A helical minibinder against a Sporolactobacillus RNA 2',3'-cyclic phosphodiesterase

The surface that the binder covered on this Sporolactobacillus RNA 2',3'-cyclic phosphodiesterase was made of strands and their neighbouring loops, with aromatic side chains lying among lysines, arginines and histidines. Every structure and outcome described here was computed, and none was tested by measuring binding.

The target sequence: MSNHFFLAIPIAENLRSLLYETTDPFLESVCYKRRTDPRDYHITLFFFGGVDEERQENLNRTVARVTEKISAFQVILTGIDGFGEKHHPRVLFASLAPNHSLEALREKLSRELAEIGFVTESRPFHPHITLAKRWIEGELYHDLPVMDCAVSGKSWEVNGISLFRVRPGMSPQYQSVANFPFRNK

The starting binder, 69 residues long: SEEEKRRIYEEYYAAFEEVRQLVASGDDAAAKELFDAILSEDGDEVFDRYPELGDEFDLLTDEIYSVLQ

The binder made most of its contacts through its fourth helix, with others from the second and third. Each design was made from, and compared with, the best one so far, called the template. All mutations were in the binder.

The first design, D58S, was a far poorer predicted binder. Binder D58 had formed salt bridges with target R34 and R134, and a hydrogen bond from its backbone to target K133. With serine, the binder could not be placed reliably. A short, neutral side chain probably could not replace a negative charge among these basic residues.

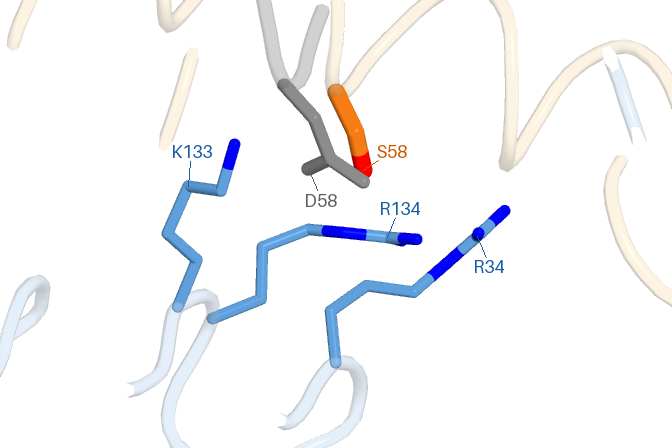
D58S laid onto the template's pose beside target R34, K133 and R134, with the old side chain gray, the new one orange and target residues blue. Throughout, dashed lines are the polar contacts of just the one model drawn; the text counts only contacts that most of the models share.

D55N left the modelled interface about as good as before. The binder's salt bridge to target R34 became a hydrogen bond and packing on target P168 remained, although a bond to the backbone of target G169 was lost. A similarly shaped polar group seemed sufficient here, but with no gain the template stayed.

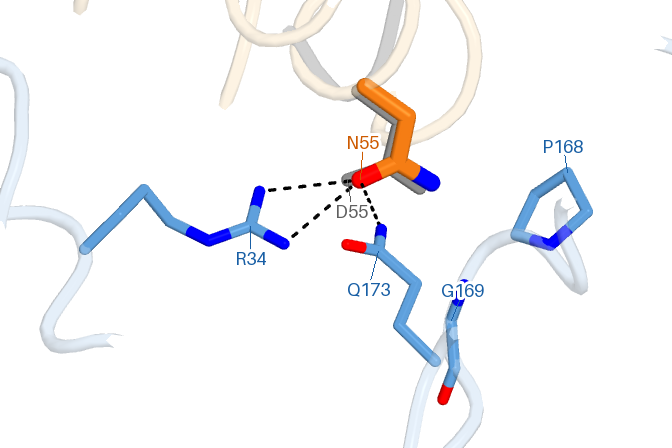
D55N with target R34, P168, G169 and Q173.

With D58Y, the design was predicted to bind far worse. No trustworthy pose emerged once the aspartate that paired with target R34 and R134 was gone. Since both a small and a large neutral residue had failed, the missing charge was the likeliest common cause.

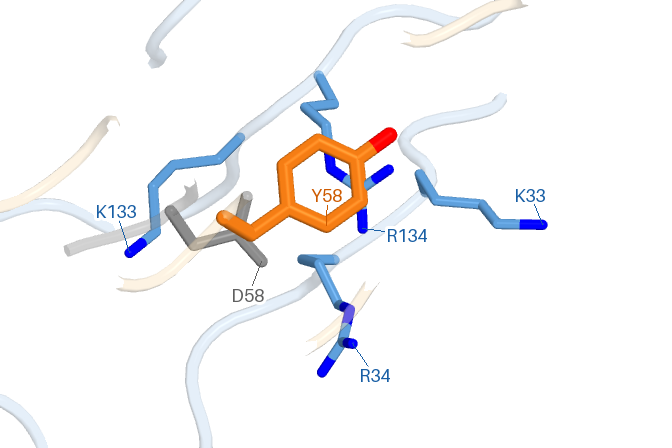
D58Y laid onto the template's pose, with target K33, R34, K133 and R134.

Q69G improved the modelled interface. The binder's terminal glutamine had packed against target H126 and hydrogen-bonded to it, whereas glycine only grazed target F83 and H126. These reduced contacts did not explain the gain. Q69G was carried into the new template.

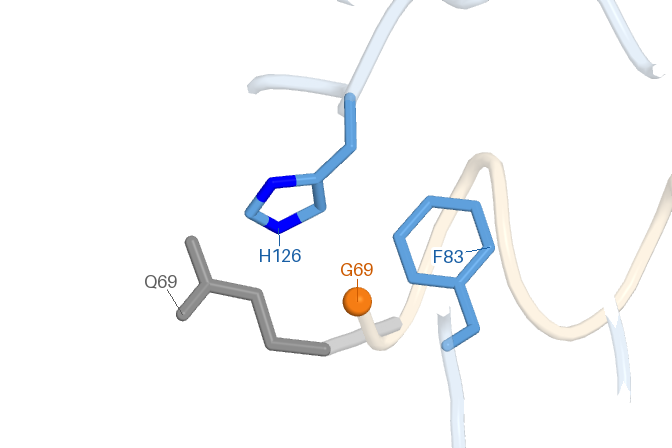
Q69G with target F83 and H126.

The F47V design underperformed in silico. Binder F47, in the third helix, had only brushed target R134, and valine made no lasting contact. Elsewhere, the salt bridge from binder D36 to target R90 and the packing of binder F57 on target R134 disappeared, while the first helix gained contacts. The phenylalanine may have mattered mainly by holding the binder's helices in position.

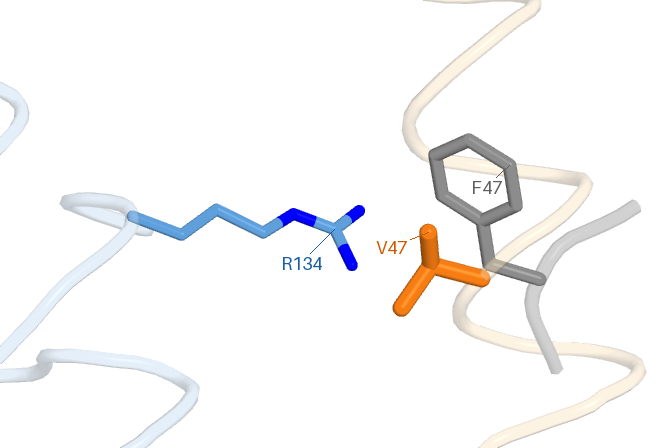
Binder mutation F47V with target R134.

D62N made the modelled interface deteriorate sharply. Binder D62 had packed on the target's own F47, hydrogen-bonded to target T130 and formed a salt bridge with target K133. The asparagine design had no dependable pose. Because the two side chains are nearly the same shape, the result suggested that this site favored a negative charge.

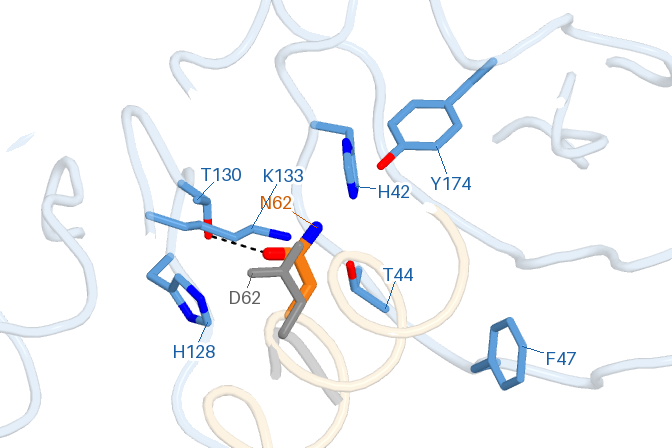
D62N with target H42, T44, F47, H128, T130, K133 and Y174.

E63Q was predicted to bind about as well as the template and was not kept. Glutamate and glutamine both rested on target F47 from the binder's fourth helix. The glutamate had no salt bridge to lose, which may explain why neutralizing it mattered so little.

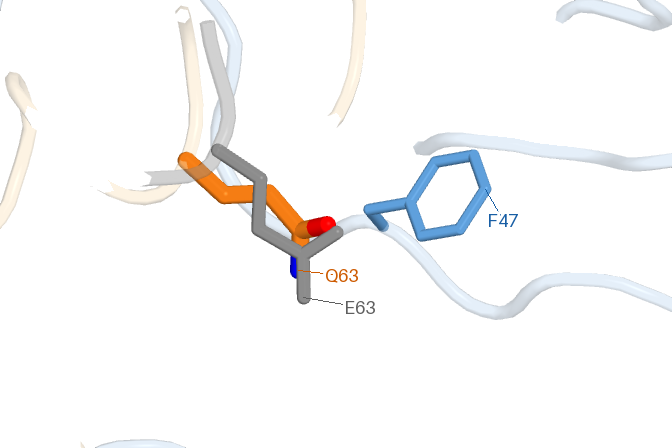
E63Q with target F47.

Together, D44Y, D58N and V67A gave a much poorer predicted binder, with no credible pose. In the template, binder D44 had paired with target R134, D58 with target R34 and R134, and V67 had packed on target E121. Losing the acid at position 58 fitted the earlier results, but its share could not be separated from the other mutations.

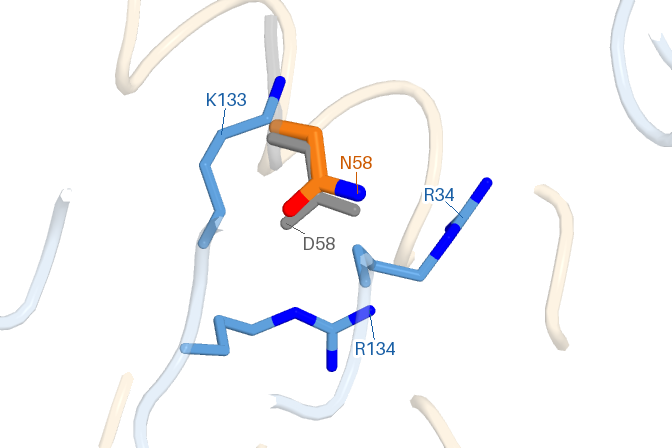
D58N laid onto the template's pose, with target R34, K133 and R134.

The design combining D44E, D48Y and E52L underperformed heavily in silico. Binder D44 and D48 had formed salt bridges with target R134 and K33 respectively, and E52 had lain against target M1 and P168. The new position of the binder was too uncertain to interpret. Removing acids beside a basic surface was a plausible cause, though no single mutation could be blamed.

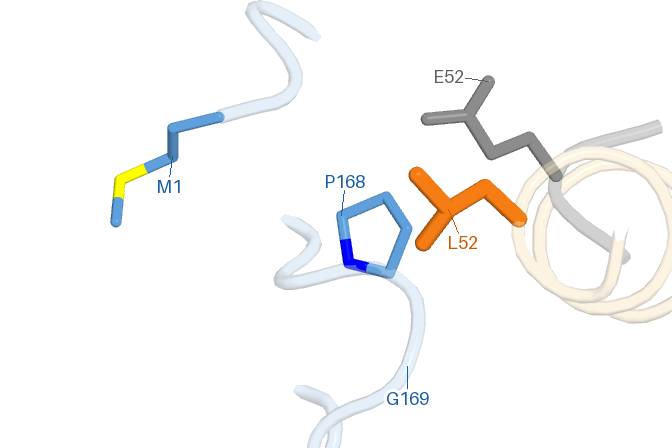
E52L with target M1, P168 and G169.

With D44L, L59I and V67R, the modelled interface deteriorated. Leucine at binder position 44 gave up the salt bridge to target R134. Isoleucine at 59 kept the contact with target V166 but lost target F47, and arginine at 67 packed on target E121, as valine had, without forming a salt bridge. Hydrogen bonds from binder D62 to target T130 and from binder S66 to target H126 also vanished, so the cost may have been spread along the interface.

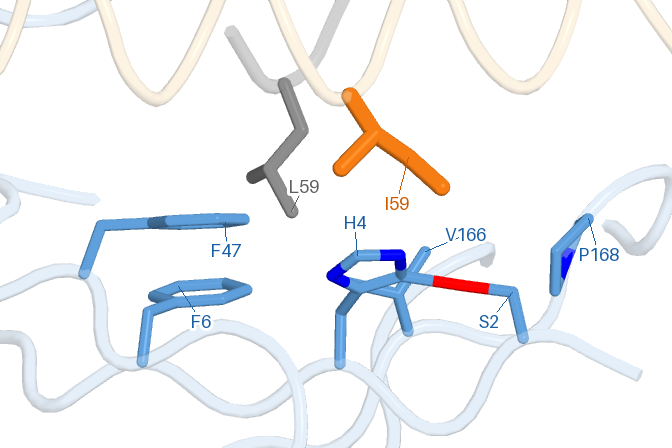
L59I with target S2, H4, F6, F47, V166 and P168.

E52Y, F57A and L68V, made together, were predicted to bind much worse. Binder E52 had packed on target M1 and P168, F57 had packed on target R134, and L68 had lightly touched target R123 and H126. No convincing pose remained. Shrinking the hydrophobic side chains might have loosened the binder's fold, but the effects could not be told apart.

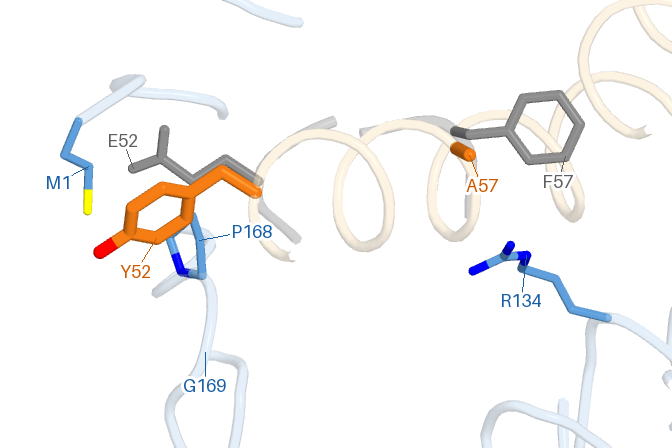
E52Y and F57A with target M1, R134, P168 and G169.

L59P produced a better predicted binder. Leucine had packed on target F47 and V166, and proline reached target F6 and Y174 as well. The pose shifted, bringing binder D55 against target Q173, while D58 lost its salt bridge to target R134. Proline usually disturbs a helix, but here its compact ring seemed to let the binder settle into an aromatic patch. This design became the template.

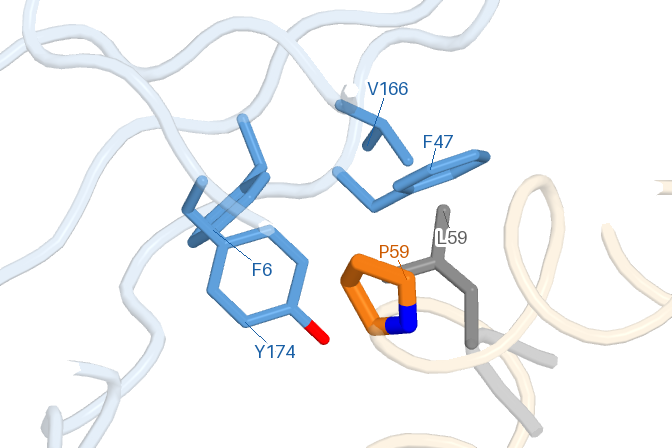
L59P with target F6, F47, V166 and Y174.

E63H improved the modelled interface greatly. In the shifted pose, the binder's glutamate had made only glancing contact with target T44. Histidine packed on target F46, F47 and E121 and hydrogen-bonded to E121. Binder Y9 also engaged target H4, and binder R20 formed a salt bridge with target E121. Glutamine had made no difference on an earlier template, so the benefit probably came from a ring that could both pack and donate a hydrogen bond, more than from removing the charge. E63H was carried forward.

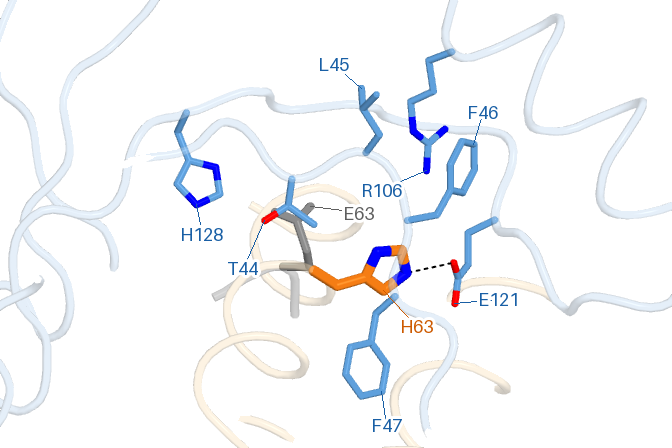
E63H with target T44, L45, F46, F47, R106, E121 and H128.

The design with A24R, E56R and D62E outperformed the template in silico. Alanine 24, in the binder's first helix, had made no stable contact, whereas arginine packed on target V119 and formed a salt bridge with target E121. Arginine at 56 kept the glutamate's contacts with target M1, H4 and P168 and added a hydrogen bond to the backbone of target S2. Glutamate at 62 packed on target T130 but lost the aspartate's hydrogen bonds to target H42 and T130 and its salt bridge to K133. No mutation could be credited alone, and all three entered the template.

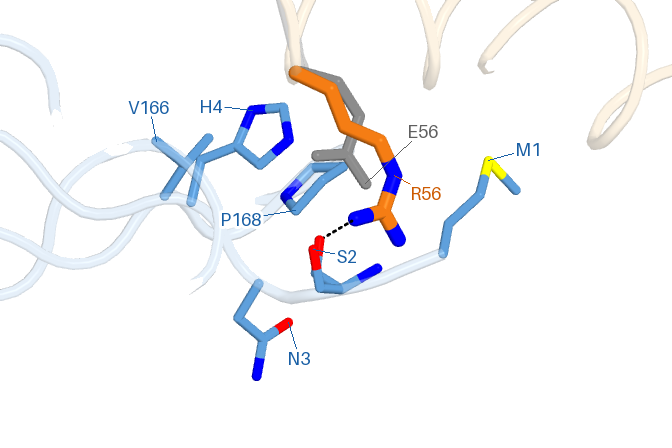
E56R with target M1, S2, N3, H4, V166 and P168.

E62S yielded a far poorer predicted binder that could not be positioned with any certainty. The glutamate's only steady contact had been packing on target T130, which hardly accounted for so large a loss. Aspartate and glutamate had both been accommodated here, and asparagine and serine had not. A negative charge near this basic region therefore seemed to matter even without a direct salt bridge.

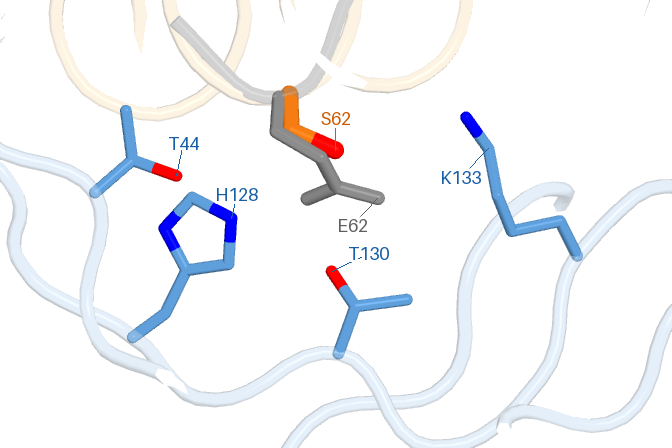
E62S laid onto the template's pose, with target T44, H128, T130 and K133.

G26P was predicted to bind worse. The glycine, in the loop after the binder's first helix, had just touched target R123, and proline made no persistent contact. Binder R24 lost its packing on target V119 and its salt bridge to E121. Proline cannot adopt many backbone angles open to glycine, so it may have reshaped the turn and displaced that arginine.

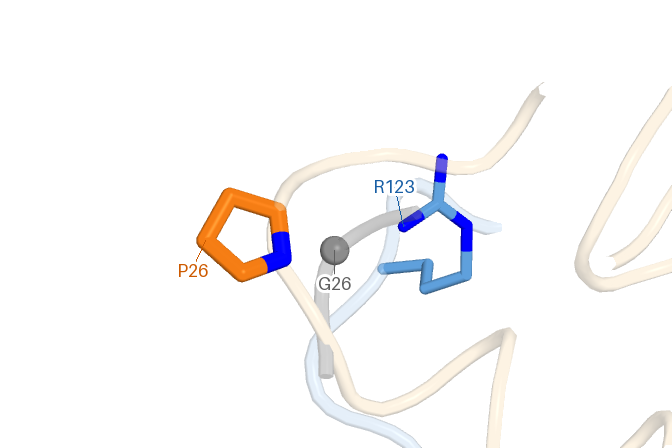
G26P with target R123.

After E52M, the modelled interface deteriorated markedly. Methionine packed on target P168, which the glutamate had only skimmed, but binder K5 lost contact with target M1 and binder R24 with target E121. The local contacts did not explain the drop. Every design that replaced E52 had fared far worse, hinting that its charge or polarity was useful, although only this one changed it alone.

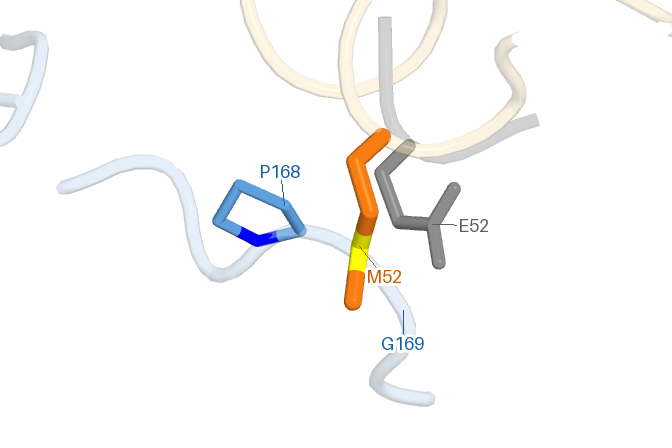
E52M with target P168 and G169.

R20W, D44E and F47I together underperformed by a wide margin in silico. Binder R20 had formed a salt bridge with target E121 and hydrogen-bonded to the backbone of target V119, while tryptophan packed on target F47 and F48 instead. Glutamate at 44 kept target R134 but exchanged K33 for R90. Isoleucine at binder position 47 packed on target R134, which phenylalanine had barely reached. Binder Y9 also lost target H4. The added packing apparently did not make up for the lost polar contacts, though the mutations could not be judged separately.

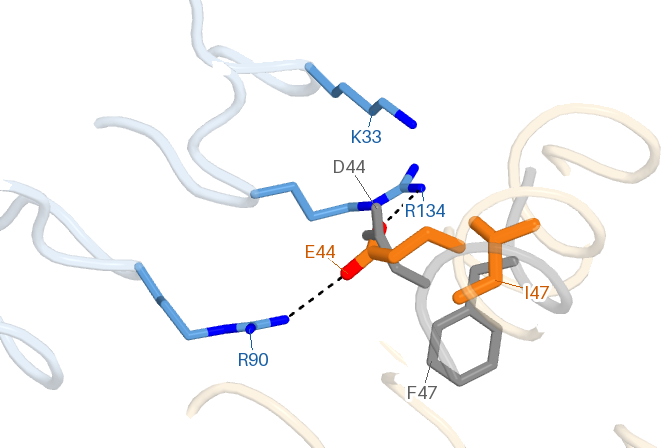
D44E and binder F47I with target K33, R90 and R134.

The best design overall carried A24R, E56R, L59P, D62E, E63H and Q69G. It was a far better predicted binder than the starting design, and its interface was modelled with confidence.

Its sequence: SEEEKRRIYEEYYAAFEEVRQLVRSGDDAAAKELFDAILSEDGDEVFDRYPELGDRFDPLTEHIYSVLG

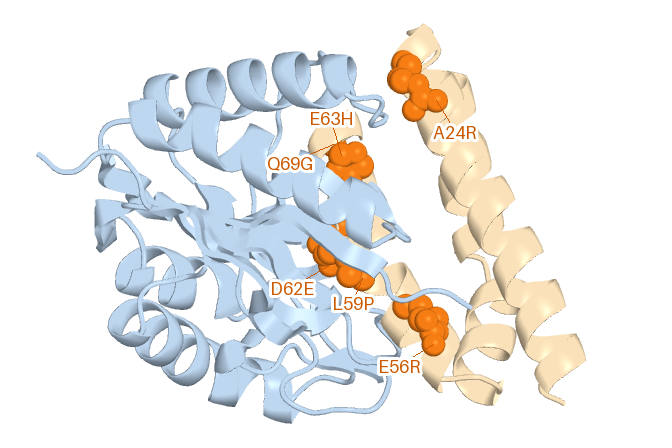
The final complex, with the target pale blue, the binder pale orange and side chains that differ from the start as orange spheres.

Against this target, the predictions favor a fourth helix that combines acids with compact rings. Binder position 58 called for aspartate facing target R34 and K133, and position 62 for an acid near target T130. Proline suited position 59, against target F6, F47, V166 and Y174, and histidine suited 63, where it could pack on target F46 and F47 and bond to E121. Position 55 accepted an acid or its amide, and glycine was preferred to glutamine at 69.

Around this core, the favored design placed acids at binder positions 44 and 48 opposite target K33 and R134, arginines at 20 and 24 opposite target E121, and arginine at 56 by the target's N-terminus, although these were only changed in combinations. The predictions argue against neutralizing binder positions 58 or 62, putting a hydrophobic residue at 52, shrinking the binder's F47 or stiffening the turn at its G26.